Client: Which surface does this nanobody cover on its target, a DUF6471 domain-containing protein from Gammaproteobacteria?
The target sequence: MSKNPHKSSFIKLKVDISSFLWNIYVMLAHYVIPMNKNSLNVRASNVLKAELRRAGVGYAELCQRLAIIGVNESYKGVANKINRGTFSFVFFMQCMKVIDVKEVRL
The starting nanobody: EVQLVESGGGLVQPGGSLRLSCAASGYTFSSYSFGWYRQAPGKGREFVAAITTSDSTNYADSVKGRFTISRDNSKNTVYLQMNSLRAEDTAVYYCAALTLSPGGKLYWGQGTQVTVSS

The two are predicted to dock like this:
């Protein structure tokens, strides 16, 4: 699904307006909805990164702390989860626990 | 602040055993979780074993069944019993302590050398 809604691209063409508009509507319907989901993934990623940055904890140290509480993740695995913003809420809570964060602004 | 001092490292033959000790000084030993990590030459620091404040333990797959972590709150000491040692276990072993409040802090010892060689 495309992430590029073209608000100004709704400008109608004189030659074949109804066919052009239908194609535009179909493309926007296919691409706009997934864009909202990706935006929330980015926000989830940024919230977790912000808490790590505030705590002064990089990914390498985060992995070490997580291992102590029984969460065994490689550096690459942790980085991928955090960067994609697709981590579970449990994983988020584990991260907050090991950096002692009790409150998060969304 | 906590200070961690490892001891018990040395030279041992394959199949042998060693027990590492980590003496912790500081205010509230029972409020820390502890871990053992190791670093072989030219490699990154690798997780080995951990024990939580509630005495739950976890281990790296490479050491399960051979190594046992334990703690003695009366002696402020964490132990790593290493059995069936292999050449691949050769590394500097570090004790680590994690306080989860306030702010969460990870402390490290200076390390003790373990060498497994015939």
């Amino acid at each position: 699904m495309s992430k590029n809604p073209h608000k100004s691209s709704f400008i109608k063409l004189k030659v074949d307006i109804s066919s052009f508009l239908w194609n535009i509507y179909v493309m926007l319907a296919h691409y706009v909805i997934p864009m909202n989901k990706n935006s929330l993934n980015v926000r989830a990623s940024n919230v977790l990164k912000a808490e790590l940055r505030r705590a002064g904890v990089g990914y390498a140290e985060l992995c070490q702390r997580l291992a102590i509480i029984g969460v065994n993740e490689s550096y690459k695995g942790v980085a991928n989860k955090i960067n994609r913003g697709t981590f579970s809420f449990v994983f988020f809570m584990q991260c907050m626990k090991v950096i002692d964060v009790k409150e998060v602004r969304l | 602040e906590v200070q961690l001092v490892e001891s018990g490292g040395g030279l041992v033959q394959p199949g042998g055993s060693l027990r590492l000790s980590c003496a912790a000084s500081g205010y509230t030993f029972s409020s820390y979780s502890f871990g053992w990590y190791r670093q072989a030459p030219g490699k990154g620091r690798e997780f080995v074993a951990a024990i939580t404040t509630s005495d739950s333990t976890n281990y790296a797959d490479s050491v399960k069944g051979r190594f046992t972590i334990s703690r003695d709150n009366s002696k402020n000491t964490v132990y790593l019993q290493m059995n069936s040692l292999r050449a691949e276990d050769t590394a500097v072993y570090y004790c680590a302590a994690l306080t989860l409040s306030p702010g969460g802090k990870l402390y490290w010892g200076q390390g003790t050398q373990v060498t497994v060689s015939s």

Consultant: A mostly helical patch, running from target E61 to I68 and taking in K97, with loop residues G70 and D100 alongside. The nanobody's CDR2 and framework meet Q64, A67, I68 and G70, while CDR3 reaches E61, R65, I68, K97 and D100. Numbering is sequential along each chain, with no antibody scheme. Every structure and binding outcome here is a computer prediction, not a measurement.

Client: What does T52→W + P102→H do to the nanobody?

Consultant: That mutant is predicted to bind much worse than the starting design. T52 in CDR2 only grazes target I68, as P102 in CDR3 does target D100. The mutant has no reliable placement, so the larger rings may crowd these edges.

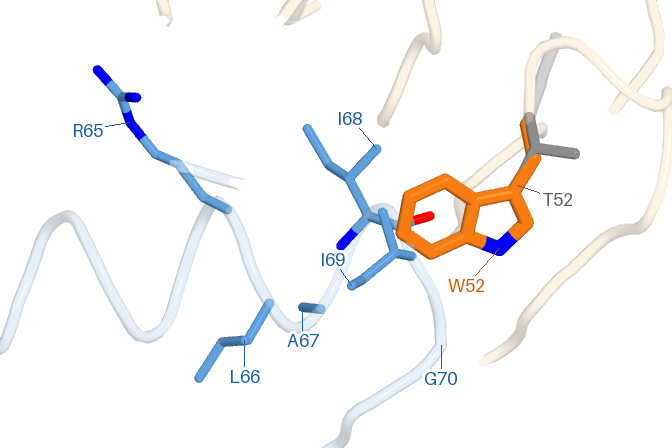
T52→W near target R65 to G70, overlaid on the earlier pose, with the old side chain gray, the new one orange and target residues blue. Throughout, dashed lines are the polar contacts of just the one model drawn; only those that persist from model to model count as bonds in the text.

Client: And S33→R + G103→L?

Consultant: Predicted binding is worse, with no dependable pose. S33 in CDR1 lies just within reach of target I68, and G103 in CDR3 hydrogen-bonds through its backbone to target D100. Leucine keeps those backbone atoms but may not allow the same bend.

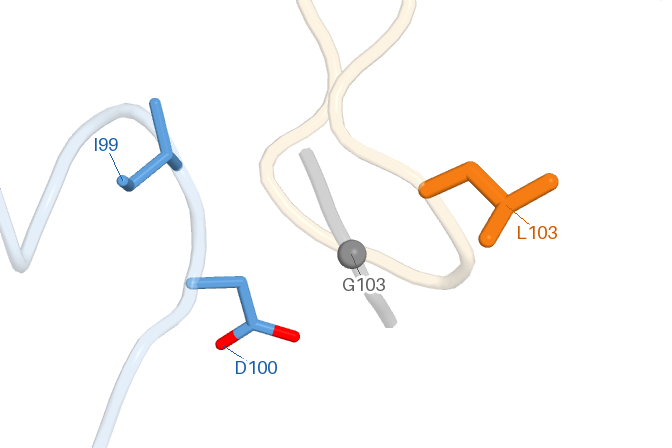
G103→L beside target I99 and D100.

Client: What about A50→I + Y59→R + G103→L?

Consultant: It is predicted to bind far worse. In CDR2, A50 rests against target I68, while Y59 makes no lasting contact. The mutant's position is uncertain, but isoleucine may overfill alanine's space, and G103 is replaced again.

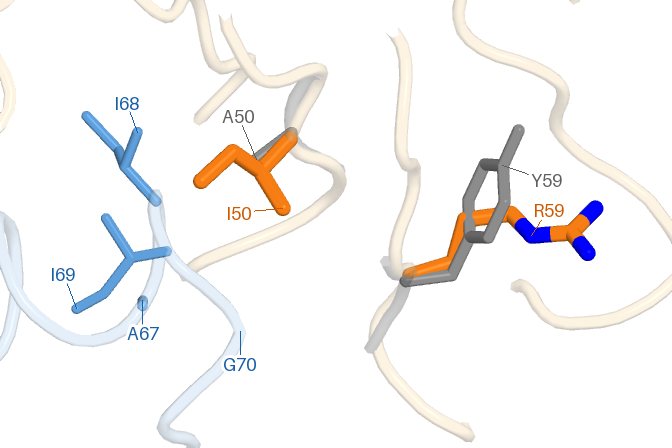
A50→I + Y59→R overlaid on the earlier pose, near target A67 to G70.

Client: How does Y32→W + G104→S fare?

Consultant: This one is predicted to bind better and becomes the current lead. G104 in CDR3 offers a backbone hydrogen bond to target R65. Serine also bonds to R65, adds hydrogen bonds to the target backbone at V98 and I99, and nestles against I99. Residue 32 in CDR1 has no stable contact either way, so the small polar serine is the likelier cause, though neither mutation appears alone.

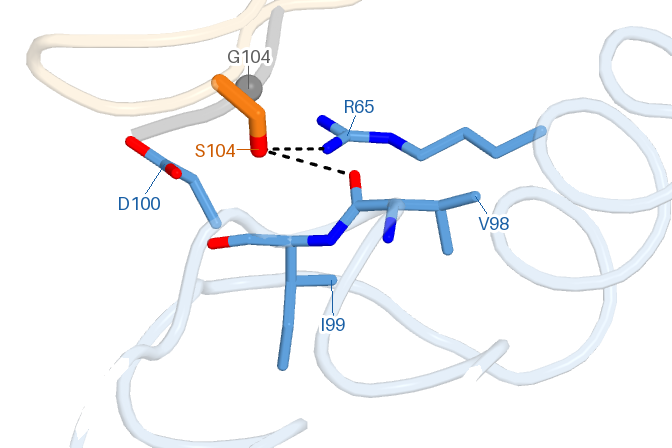
G104→S among target R65, V98, I99 and D100.

Client: With those carried forward, what of A50→V + G103→R?

Consultant: Expect much worse binding than the current lead. Arginine might seem a natural partner for target D100, but no convincing complex emerges. Both A50, against target I68, and G103, bonded to D100, may need to stay small.

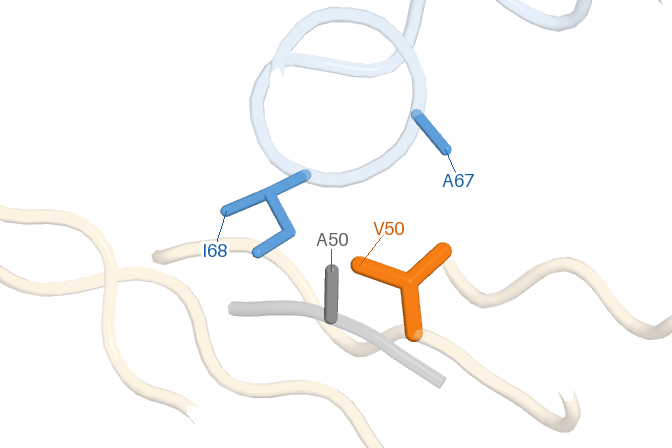
A50→V next to target A67 and I68.

Client: Suppose CDR3 takes L100→D + S101→D + S104→N.

Consultant: The prediction is far worse binding, without a settled pose. In the current lead, L100 lies against target V98, and S101 skims target D100 and K102. The aspartates could repel D100 and give up a hydrophobic contact, while asparagine may be too long to copy serine's hydrogen bonds.

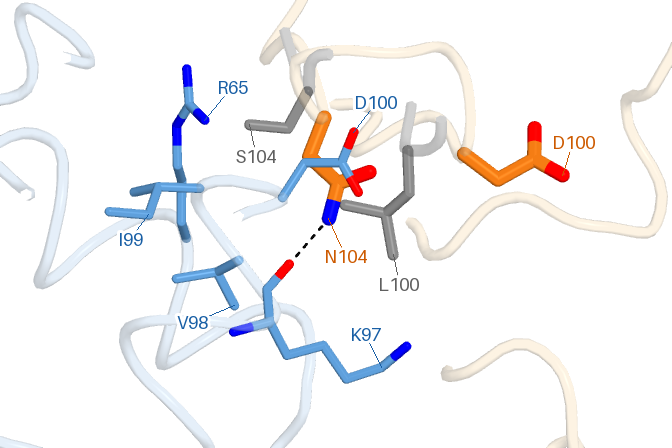
S104→N + L100→D with target R65 and K97 to D100.

Client: What happens with S33→H + T53→S + P102→G?

Consultant: It is predicted to bind better, so it takes over as the current lead. Histidine's ring sits against target I68, which serine only brushed. Residue 53 in CDR2 still has no consistent contact, and residue 102 still just grazes target D100. Elsewhere, nanobody L100 gains contact with D100 and framework Y37 loses contact with I68. Better cover of I68 or a more flexible CDR3 could explain the gain.

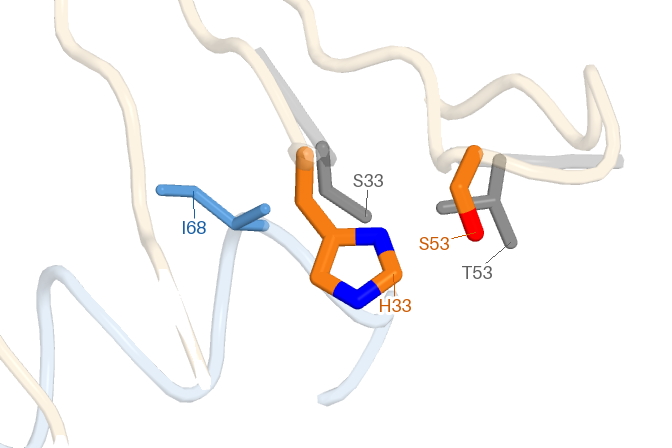
S33→H + T53→S shown with target I68.

Client: Building on that, F34→W + L98→E + S104→V?

Consultant: Binding is predicted to be much worse, and the placement is unreliable. F34 in CDR1 hardly meets target I68, but L98 in CDR3 leans on R65, I68 and V98. Glutamate would put a charge among those hydrocarbon surfaces, and valine lacks serine's hydroxyl for hydrogen bonding.

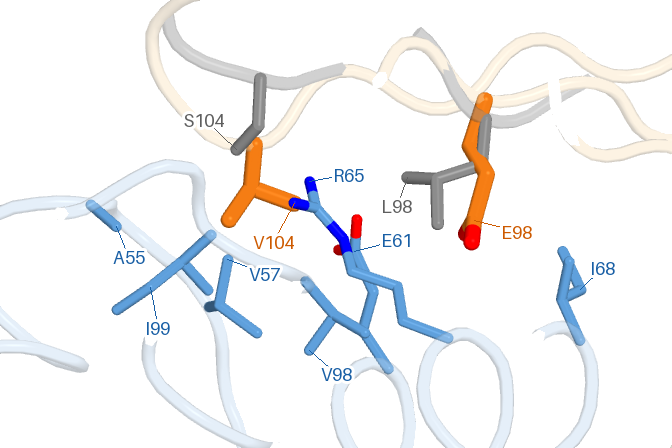
S104→V + L98→E overlaid on the earlier pose, near target R65, I68, V98 and I99.

Client: And L98→F + S104→N?

Consultant: This mutant is also predicted to bind far worse, with no trustworthy pose. Phenylalanine stays hydrophobic and asparagine stays polar, but both are bigger. Size may matter where L98 meets target I68 and V98, or where S104 bonds to R65 and I99.

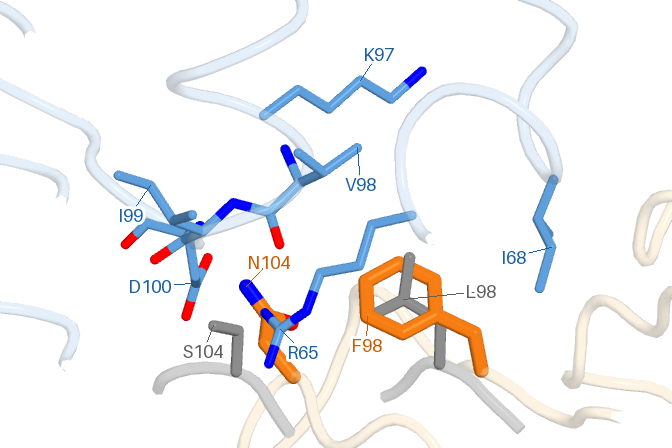
S104→N + L98→F with target R65, I68 and K97 to D100.

Client: What comes of L100→Y + L106→F?

Consultant: Worse predicted binding. Tyrosine keeps contact with target D100 and hydrogen-bonds to the backbone of K97, but loses leucine's contact with V98. At CDR3 position 106, phenylalanine retains target E61 and R65 and adds Q64 and I68. Losing V98 may matter, but the contacts alone don't explain the decline.

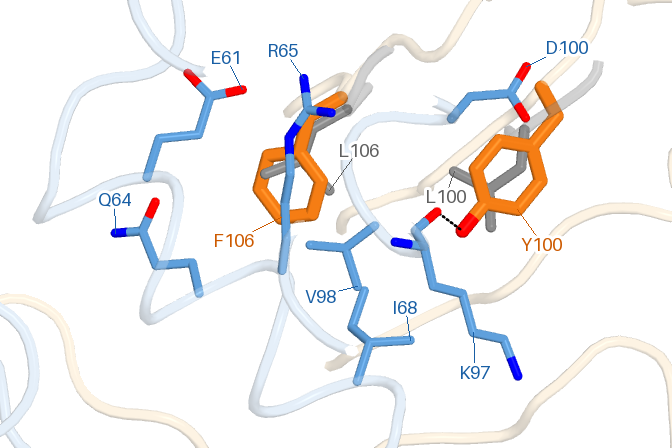
L106→F + L100→Y with target E61, Q64, R65, I68, K97, V98 and D100.

Client: How about S101→K + G103→Y + L106→S?

Consultant: Much worse binding is expected, and no clear arrangement appears. Lysine could in principle complement target D100, which S101 skims. However, tyrosine may distort the G103 backbone that bonds to D100, and serine offers less surface than L106 lays against target E61 and R65.

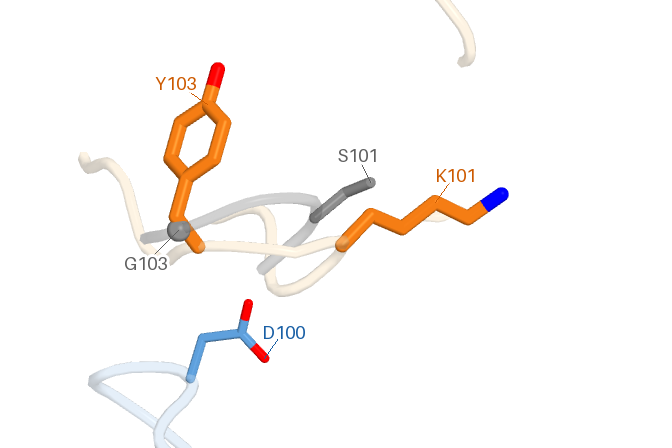
G103→Y + S101→K overlaid on the earlier pose, beside target D100.

Client: L100→F + G103→L + L106→R?

Consultant: It is predicted to bind far worse, with its position unresolved. Arginine at 106 could pair with target E61, but would also face the positive R65. Phenylalanine may fit target V98 and D100 less well than leucine, and the loss of G103 clouds both readings.

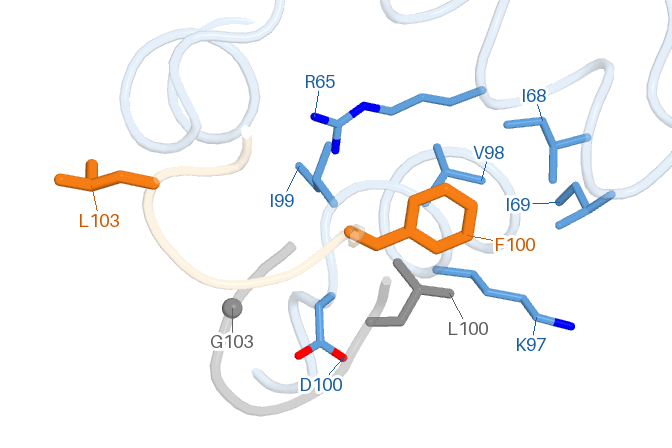
L100→F + G103→L near target R65, I68 and K97 to D100.

Client: What about L98→E + G103→A + K105→F?

Consultant: Again the prediction is much worse binding, with no credible pose. K105 in CDR3 has only a glancing contact with target R65. Even alanine might disturb the G103 bond to target D100, but charging L98 beside target I68 and V98 could be enough by itself.

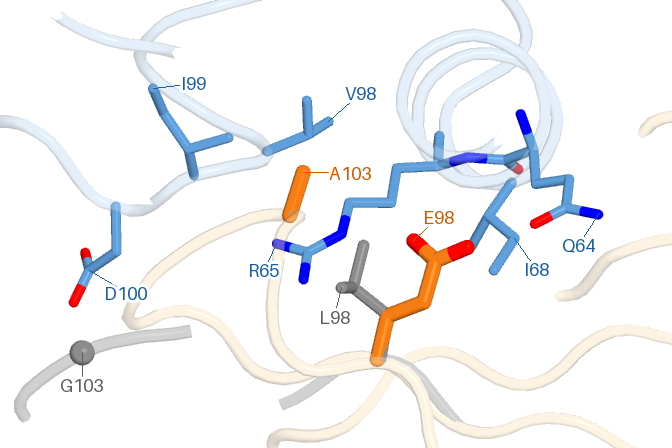
L98→E + G103→A overlaid on the earlier pose, near target R65, I68, V98 and D100.

Client: And H33→L + A50→V?

Consultant: This pair is predicted to bind far worse. H33 and A50 both press on target I68, so more hydrophobic replacements sound reasonable, yet the mutant finds no definite placement. The branched side chains may have the wrong shape for that space.

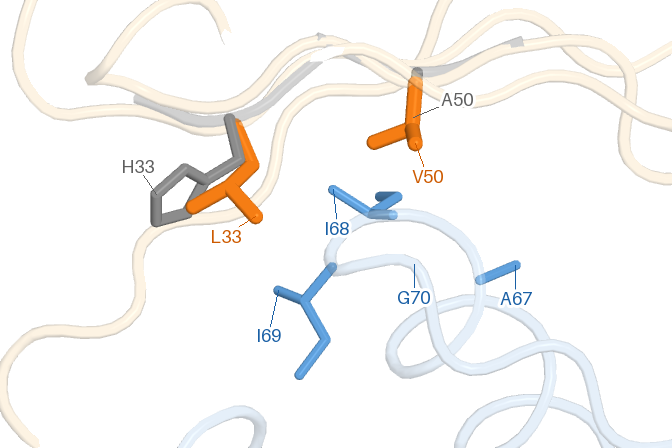
A50→V + H33→L overlaid on the earlier pose, beside target A67 to G70.

Client: What does G103→I + S104→R give?

Consultant: Far worse predicted binding. Neither new residue holds a contact, so the hydrogen bonds from these positions to target D100, R65 and I99 disappear. Nanobody H33 leaves target I68, and N58 in CDR2 loses its bond to that residue's backbone. Nanobody Y37 now meets I68 and K105 meets D100, suggesting that the added bulk shifts the whole interface.

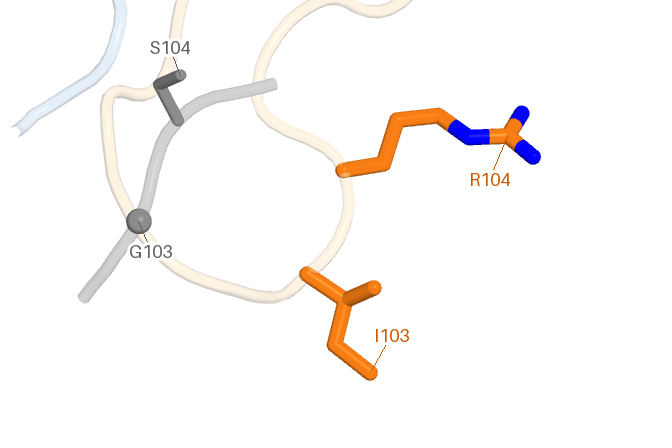
S104→R + G103→I with the old binder overlaid on the new pose, and no target residue close enough to draw.

Client: How does L100→K + G103→V compare?

Consultant: It is expected to bind much worse, and its pose is uncertain. Lysine could attract target D100 but would replace leucine's hydrophobic contact with V98. Valine branches close to the backbone and may resist the shape G103 takes to bond with D100.

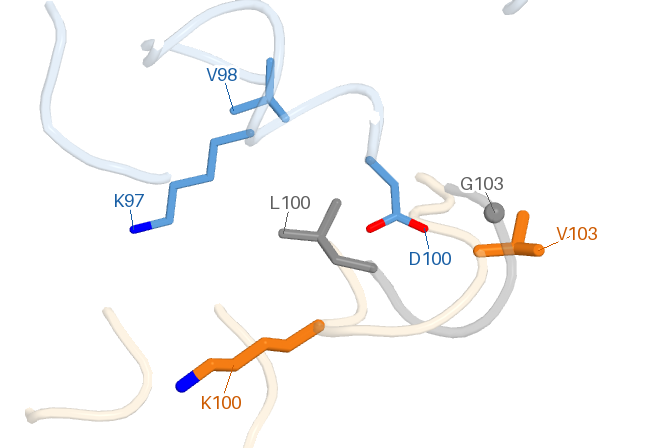
L100→K + G103→V with target K97, V98 and D100.

Client: And H33→S + L98→V + G102→Y?

Consultant: Predicted binding is far worse, with no firm placement. Serine removes the ring lying against target I68, and valine may be too short to span R65, I68 and V98 as L98 does. Tyrosine adds bulk where G102 skirts target D100. Any of these could contribute.

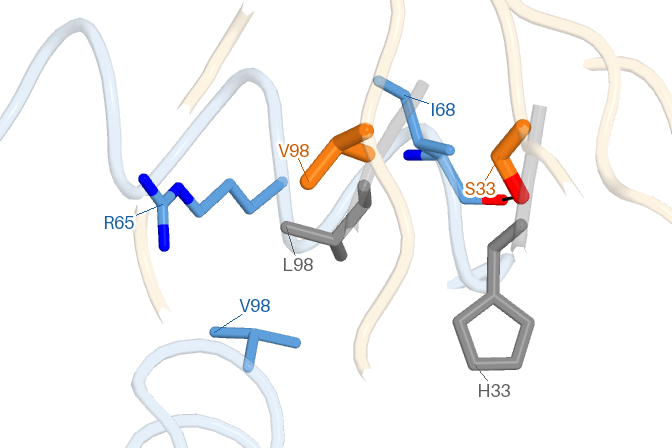
L98→V + H33→S near target R65, I68 and V98.

Client: Which design comes out best overall?

Consultant: The one carrying Y32→W + S33→H + T53→S + P102→G + G104→S. It is predicted to bind far better than the start, and its modelled interface is moderately confident.
Its sequence: EVQLVESGGGLVQPGGSLRLSCAASGYTFSSWHFGWYRQAPGKGREFVAAITSSDSTNYADSVKGRFTISRDNSKNTVYLQMNSLRAEDTAVYYCAALTLSGGSKLYWGQGTQVTVSS

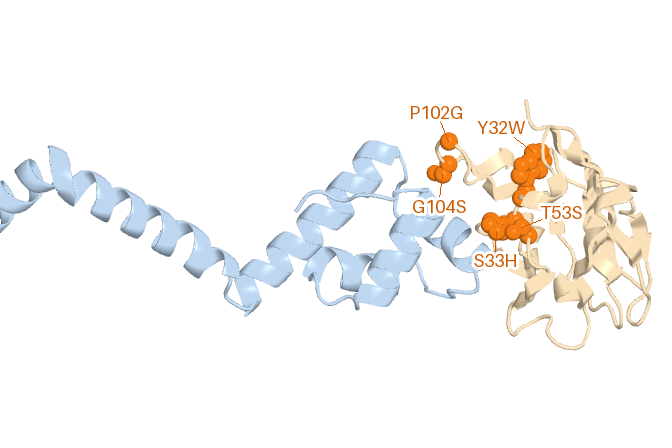
The final complex, with the target pale blue, the nanobody pale orange and side chains that differ from the start as orange spheres.

Client: So what does this target want from a binder?

Consultant: The predictions favor a close fit around target I68, using a histidine ring at nanobody position 33, a small alanine at 50 and leucine at 98. In CDR3 they favor G103 bonding through its backbone to target D100, and a small polar S104 bonding to R65 and the I99 backbone. Leucines at 100 and 106 cover target V98 and D100 on one side, and E61 and R65 on the other.

Around these, nanobody Y37 and W108 hold target Q64, F47 meets A67, and N58 bonds to the backbone of A67 and I68. None of those nanobody residues is varied, so their preferences are unknown.

The predictions argue against enlarging nanobody A50, G103 or S104, putting large rings at 102, or swapping the CDR3 leucines for charged, aromatic or shorter residues. Since mutations always come in groups, these are inferences from recurring patterns, and they point toward compact side chains that preserve the existing fit.